A histidine sits on a loop just beyond a strand carrying a tryptophan, and together with a neighboring glutamine-bearing helix they form the site considered here. The target is an FAD-binding protein from Bacteroidota, and the binder is a nanobody. All structures and binding effects below are computed, and none has been measured.

Target sequence: MMDYIVKISSAEWINHDVLKVTTNKPKGYTFIPGQATNLTINKPGLDKKSAPFTFTSTPDKPYLEFIIKIYADHNGFTNELQQVKPGDELKIGDP

Starting nanobody: QVQLQESGGGSVQAGGSLRLSCVASGSVDNIRKADWYRQAPGKQRELVAGIIESGSTYYGDFVKGRFTISRDNAKNTVYLQMDSLKPEDTAVYYCAALILTTSNRVNKYWGHGTQVTVSS

Predicted complex (target, then binder):
Amino acid sequence: MMDYIVKISSAEWINHDVLKVTTNKPKGYTFIPGQATNLTINKPGLDKKSAPFTFTSTPDKPYLEFIIKIYADHNGFTNELQQVKPGDELKIGDP
Amino acid sequence: QVQLQESGGGSVQAGGSLRLSCVASGSVDNIRKADWYRQAPGKQRELVAGIIESGSTYYGDFVKGRFTISRDNAKNTVYLQMDSLKPEDTAVYYCAALILTTSNRVNKYWGHGTQVTVSS
């Protein structure tokens, strides 16, 4: 079981409650379409919650992409995800 | 420190128009997302309109083309043009925004609200 640290290259709203997050892809990181990984924000004060999300980039891309619905009225991971910006880090697990 | 200040509320007759403004002041680098909400007495707060940093906009179903959200990035200001107002639009209108601060942090801020009253 490995954790990987990835850097956010973009965090863009695509509508009122959906955030598209793009990161680098770790070397040797591979997955099958439809797989998911657990995401944690790698920032003090925001690193206590995690949730799984499906990769929305294809496995051949040099980046990872996640399209995430934000539940801003809940006290959960996606509510905290609103605070990320390019340059911030995520911790991701194996596919 | 960031503050949001609404203005432009007031009383109008049905069919009239108002333009609300929301000015973000303080350590503002960028407004990533801004929303207008409203709340009438005894009702839940509901989304009126919003705009994201790409310029894309979205509206609550009840708006039906009567309101237009826009922004002026140079002035850190978000506007809500409200046309064809109805008595049902009577509420306190709130601005909320996700703001990238000059200290490189992203936080959500709320204004204190402005009253809109539409009489028949």
């Amino acid at each position: 079981m490995m954790d990987y640290i990835v850097k956010i290259s973009s965090a863009e709203w695509i509508n009122h409650d959906v955030l598209k997050v793009t990161t680098n892809k770790p070397k040797g990181y591979t997955f099958i379409p439809g797989q998911a990984t657990n995401l944690t924000i790698n920032k003090p004060g925001l690193d206590k919650k995690s949730a799984p999300f499906t990769f929305t980039s294809t496995p051949d891309k040099p980046y990872l992409e996640f399209i995430i619905k934000i539940y801003a009225d809940h006290n959960g991971f996606t509510n905290e995800l609103q605070q990320v910006k390019p340059g911030d880090e995520l911790k991701i697990g194996d596919p | 420190q960031v503050q949001l200040q609404e203005s432009g509320g007031g009383s109008v007759q049905a069919g009239g128009s108002l333009r609300l403004s929301c000015v973000a002041s303080g350590s503002v680098d960028n407004i990533r997302k801004a929303d207008w909400y409203r709340q009438a007495p005894g009702k839940q707060r509901e989304l009126v309109a919003g705009i994201i940093e790409s310029g894309s906009t979205y509206y609550g179903d009840f708006v039906k083309g009567r309101f237009t959200i826009s922004r002026d990035n140079a002035k850190n200001t978000v506007y809500l043009q409200m046309d064809s107002l109805k008595p049902e639009d009577t509420a306190v209108y709130y601005c909320a925004a996700l703001i990238l601060t000059t200290s490189n942090r992203v936080n959500k801020y709320w204004g204190h609200g402005t009253q809109v009253t539409v009489s028949s």

Numbering runs sequentially along each chain and follows no antibody scheme. Every swap is in the nanobody, and each candidate is built from and compared with the incumbent, the best design so far.

## Candidate 1: Y58D

Y58, in CDR2, rests against the target's loop histidine, H16. Swapping it for aspartate is predicted to be neutral, so the starting design stays. D58 keeps the contact and hydrogen-bonds to the histidine's backbone, while binder L47 and I52 reach target H16 and N15, respectively. These gains may only offset the loss of the aromatic ring.

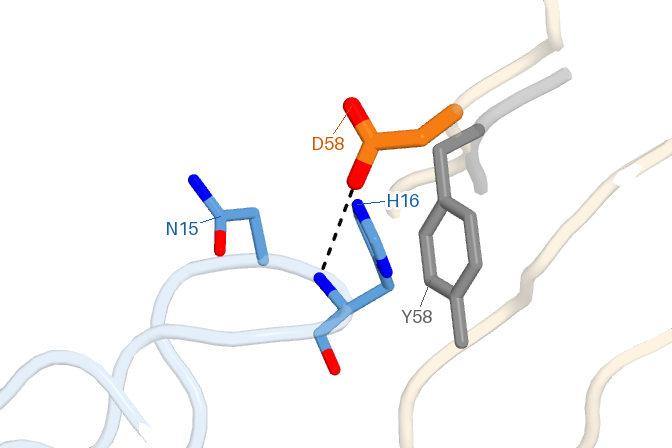
Y58D beside target N15 and H16, with the old side chain in gray, the new one in orange and target residues in blue. Each close-up shows one of several predicted models, with close polar atoms joined by dashes; some don't hold up in repeat predictions, and the text doesn't count them.

## Candidate 2: N104G

This swap removes a CDR3 side chain that lies against target K85. Computed binding goes down. The glycine backbone hydrogen-bonds to K85, but binder R32 loses its bond to the backbone of target V84. A more flexible loop may cost more than the new bond returns.

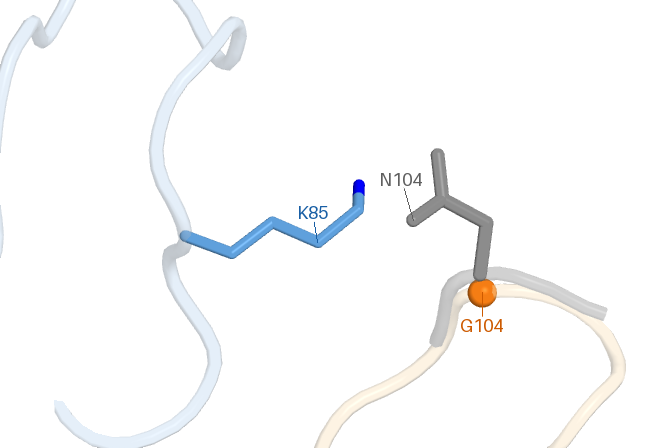
N104G next to target K85.

## Candidate 3: R32K

In CDR1, R32 hydrogen-bonds to the backbone of target A11 and V84. With lysine there, the nanobody is less likely to bind, by the model. K32 merely grazes A11. The charge is unchanged, so the likely loss is arginine's broad guanidinium group, which can bridge separate stretches of backbone.

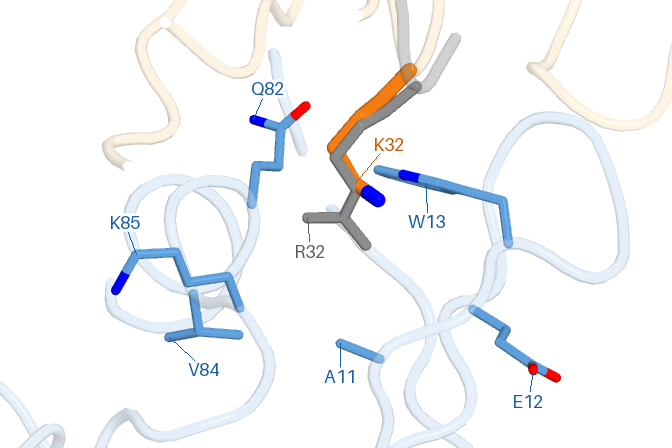
R32K among target residues including A11, W13 and V84.

## Candidate 4: N104V

Valine replaces the asparagine that leans on target K85. The result is far inferior by the score, and the model cannot place the nanobody reliably. A nonpolar, beta-branched residue may suit this part of CDR3 poorly, though there are no contacts to confirm it.

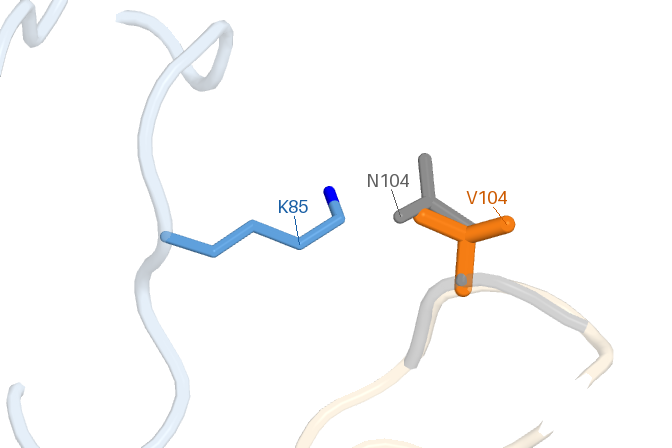
N104V shown with target K85.

## Candidate 5: R32L, I52R, Y58F

R32 bonds to the target backbone at A11 and V84, I52 in CDR2 covers target W13 and I14, and Y58 meets target H16. Swapping them together is predicted to be strongly deleterious. No dependable complex emerges. Leucine cannot make arginine's side-chain bonds, and R52 brings charge to a nonpolar contact, but neither can be singled out.

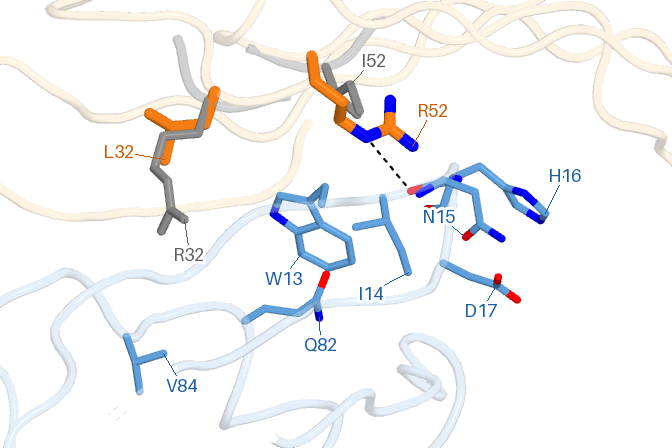
I52R and R32L with target residues including W13, I14 and V84.

## Candidate 6: R32K, Y58D, L98V

This candidate shortens L98, which touches target W13 and Q82 from CDR3, and repeats the swaps at R32 (bonded to target A11 and V84) and Y58 (against target H16). Computed binding goes up, and all three swaps enter the incumbent.

V98 keeps only Q82, and K32 just brushes W13. D58 again bonds to the H16 backbone, with binder L47 and I52 gaining target H16 and N15. Since R32K alone is unfavorable and Y58D neutral, the gain may come from L98V or from the combination. The contacts do not settle which.

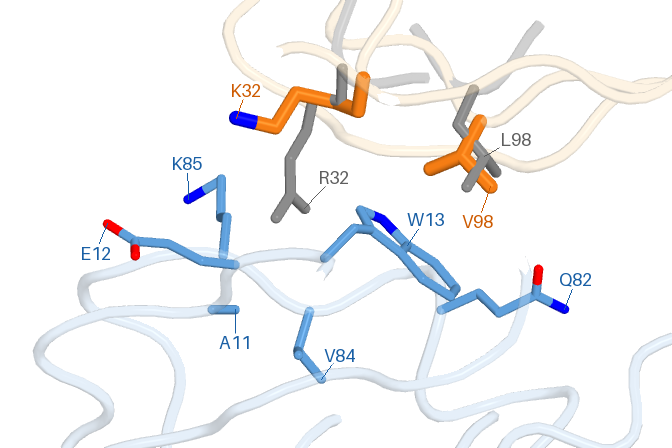
R32K and L98V near target A11, W13, Q82 and V84.

## Candidate 7: N107D

N107 in CDR3 makes only glancing contact with Q83 on the target helix. Aspartate here is superior by the score and is carried forward. D107 hydrogen-bonds to Q83, although binder K33 loses its packing against target H16. The carboxylate is probably a better acceptor for the glutamine's amide, at almost no change in size.

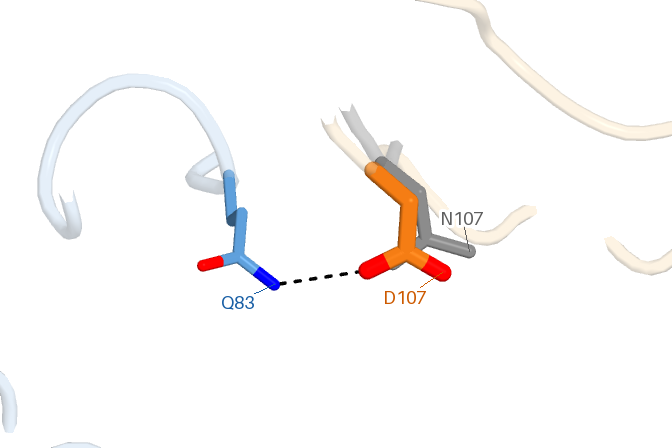
N107D beside target Q83.

## Candidate 8: I52A, N104R, D107N

In the incumbent, I52 spans target W13, I14 and N15, N104 touches target K85, and D107 bonds to target Q83. With all three swapped, the nanobody is much less likely to bind, by the model, and its placement becomes uncertain. Trimming the strand contact while undoing the previous gain is a plausible cause, but the effects are not separated.

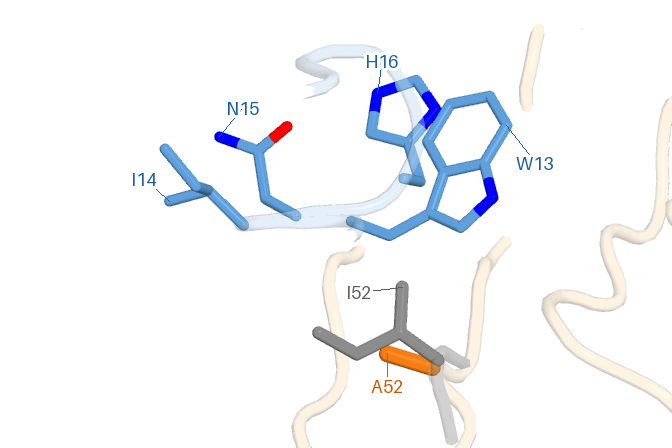
I52A laid onto the earlier design's pose, with target W13, I14, N15 and H16.

## Candidate 9: D35T

D35, in CDR1, scarcely reaches target H16. Threonine is predicted to be beneficial, and this candidate becomes the incumbent. T35 packs against the histidine, binder K33 regains its packing there, and D58 now hydrogen-bonds to the histidine's side chain. Removing a second carboxylate from the vicinity may let the ring settle among these residues.

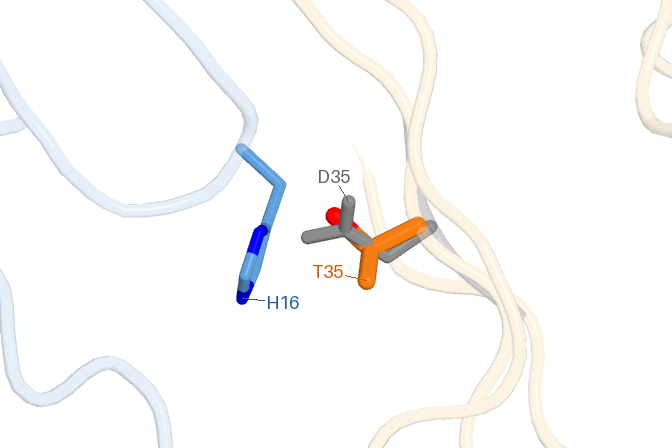
D35T next to target H16.

## Candidate 10: V28I, I52F, D58Y

V28 in CDR1 has no lasting contact with the target, whereas I52 lies along target W13 to N15 and D58 bonds to target H16. Computed binding goes down sharply with these swaps, leaving no trustworthy pose. Aromatic rings at both CDR2 positions could crowd the strand and loop, though a role for V28I cannot be excluded.

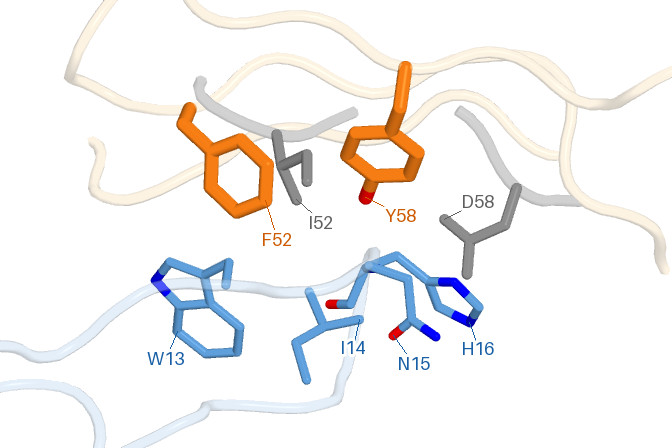
I52F and D58Y with target W13, I14, N15 and H16.

## Candidate 11: V106P

V106 in CDR3 sits against target Q83 and K85. The proline version is inferior by the score. P106 keeps both contacts, but binder K108 loses Q83, and binder R105, while bonding to the Q83 backbone, comes close to target K43 and K85. Proline probably reshapes the loop in a way that brings positive charges together.

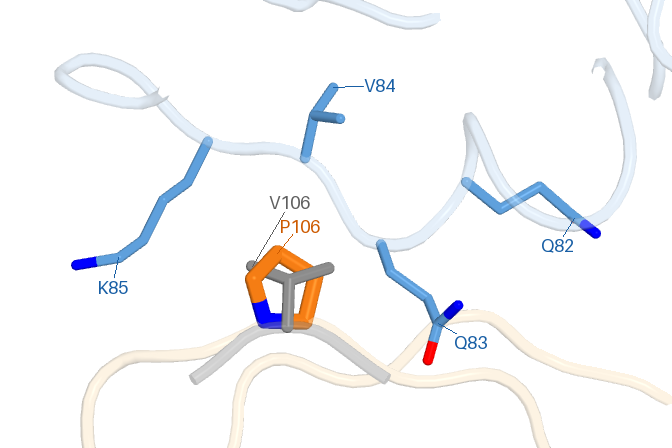
V106P alongside target Q82, Q83, V84 and K85.

## Candidate 12: G50A

This swap adds a methyl group to a CDR2 glycine at the fringe of target H16. It is predicted to be deleterious. A50 contacts the histidine, but binder T35 no longer does. Binder K108 also trades target N79 for Q82, and N104 closes on target K85. The methyl seems to displace a useful contact in a space that is already full.

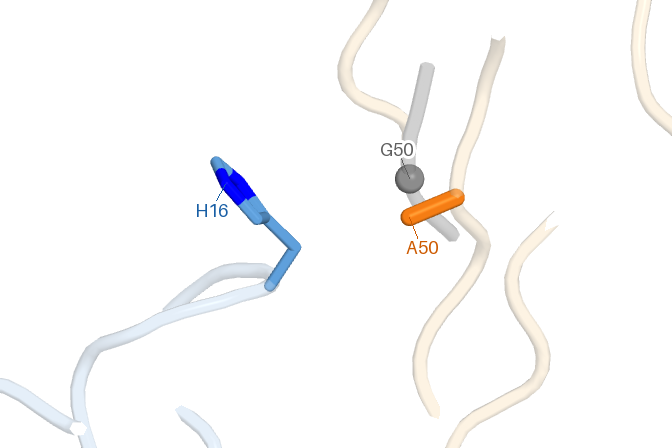
G50A beside target H16.

## Candidate 13: D58H

D58 both touches and hydrogen-bonds to target H16. Histidine in its place makes the nanobody less likely to bind, by the model. H58 keeps the contact without the bond, and binder K33, T35 and L47 all lose their packing on H16, while K108 gains target Q82. This suggests that, with T35 present, the aspartate helps orient the target's ring for its other partners.

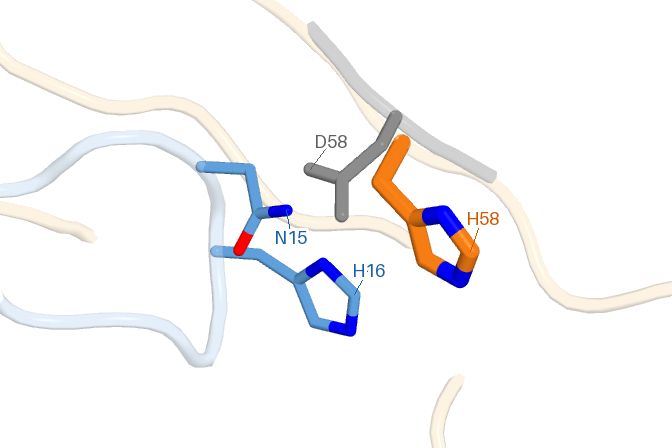
D58H with target N15 and H16.

## Candidate 14: T35D, I52E, D58G

T35 and D58 both engage target H16, and I52 covers target W13 to N15. The triple swap is far inferior by the score. The model finds no convincing arrangement, so any explanation is tentative: acidic groups replace side chains that were packing, and glycine gives up the carboxylate that bonded to the histidine.

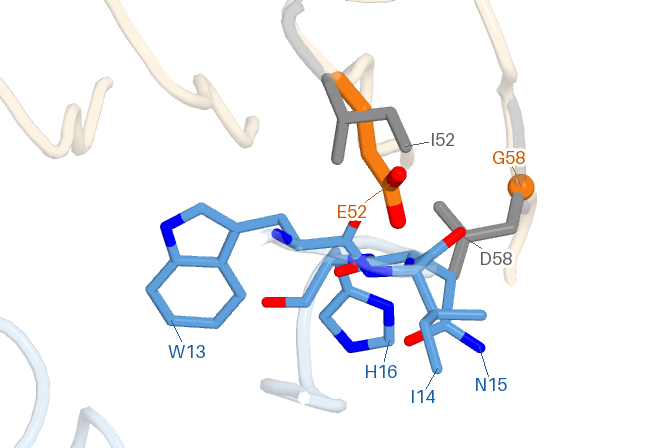
I52E and D58G laid onto the earlier design's pose, with target W13, I14, N15 and H16.

## Candidate 15: K32R, T35D, D58Y

These swaps restore the starting residues at K32, which skims target W13, and at T35 and D58, which flank target H16. Computed binding goes down steeply.

R32 recovers its bonds to the backbone of target A11 and V84, and CDR3 gains contacts with target N79, Q82 and K85. Y58 still touches H16, but without a hydrogen bond, and binder positions 33, 35 and 47 stop packing there. K33 also loses a bond to target Q82. The arrangement around the histidine appears to matter more than what arginine regains.

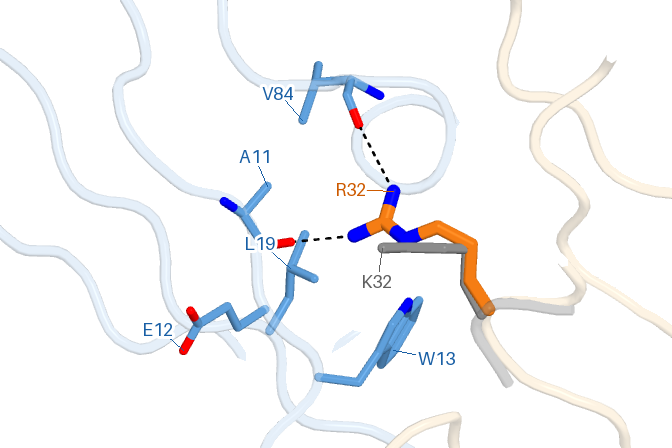
K32R among target residues including A11, W13 and V84.

## Candidate 16: K108H

K108 in CDR3 lies across N79 and Q83 of the target helix. Histidine is about level by the score, and the incumbent stands. H108 touches target Q82 and Q83, binder V98 reaches target W13, and D107 exchanges its hydrogen bond to Q83 for simple packing. The gains and losses apparently cancel.

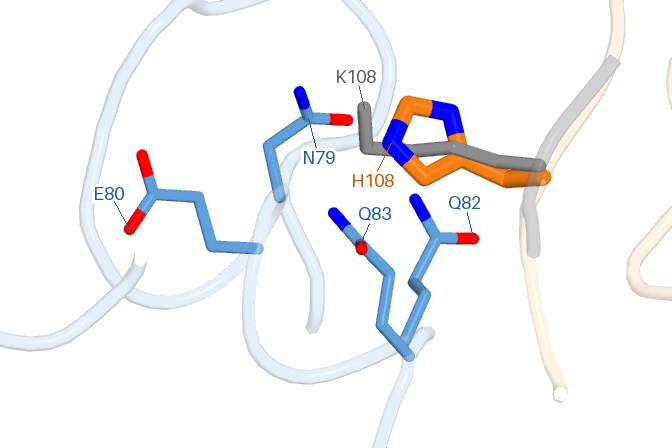
K108H beside target N79, E80, Q82 and Q83.

## Candidate 17: N104R

In the incumbent, N104 has only marginal contact with target K85. Arginine is predicted to be neutral and is not adopted. R104 stays just as peripheral. Given the earlier results with glycine and valine, this position may matter more for loop shape than for contact, although those swaps were made in the starting design.

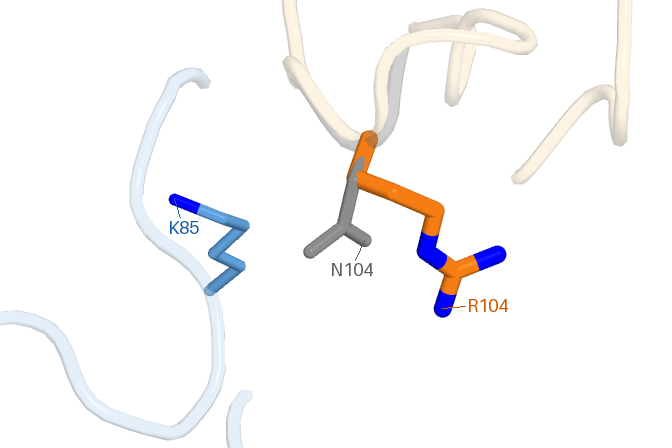
N104R near target K85.

## Candidate 18: K33R

From CDR1, K33 packs against target W13 and H16 and hydrogen-bonds to both the H16 backbone and target Q82. Arginine leaves the nanobody far less likely to bind, by the model, with no reliable pose. Since the charge is preserved, the likely problem is fitting a longer, wider side chain where strand, loop and helix meet.

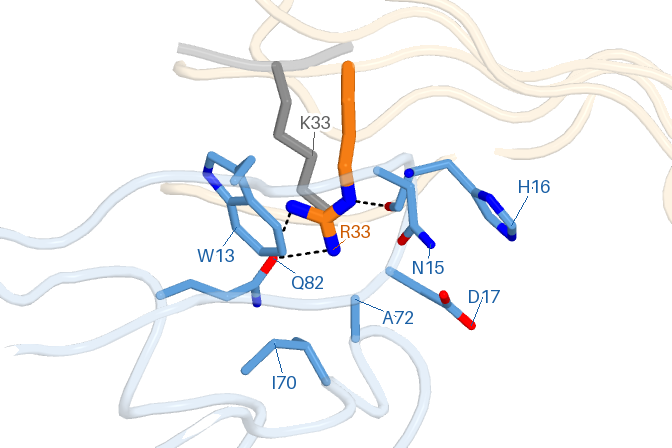
K33R among target residues including W13, H16 and Q82.

## What this target wants

The best design is candidate 9, which carries R32K, D35T, Y58D, L98V and N107D. It is far superior to the start by the score, and its interface is predicted with confidence.

Final nanobody: QVQLQESGGGSVQAGGSLRLSCVASGSVDNIKKATWYRQAPGKQRELVAGIIESGSTDYGDFVKGRFTISRDNAKNTVYLQMDSLKPEDTAVYYCAAVILTTSNRVDKYWGHGTQVTVSS

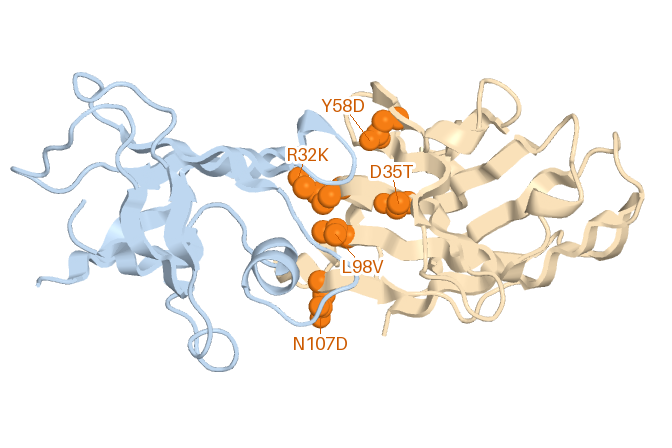
The whole final complex, with the target in pale blue, the binder in pale orange and side chains that differ from the start as orange spheres.

The predictions favor a binder that surrounds target H16 with lysine at 33, threonine at 35, the framework leucine at 47 and a hydrogen-bonding aspartate at 58, while glycine at 50 leaves room. K33 also links that loop to target W13 and Q82. Isoleucine at 52 covers the target strand, and every candidate replacing it fares far worse in the model, though it is never swapped alone.

Along the target helix and the loop after it, the favored design has valine at 98 against Q82, valine at 106 against Q83 and K85, and aspartate at 107 bonded to Q83. Binder position 108 accepts lysine or histidine, and 104 accepts asparagine or arginine. Lysine at 32 comes as part of a combination and is unfavorable alone.

The predictions argue against arginine at 33, aspartate at 35, alanine at 50, histidine at 58, glycine or valine at 104, and proline at 106. They also caution against gaining a contact at the expense of those already around the target's histidine.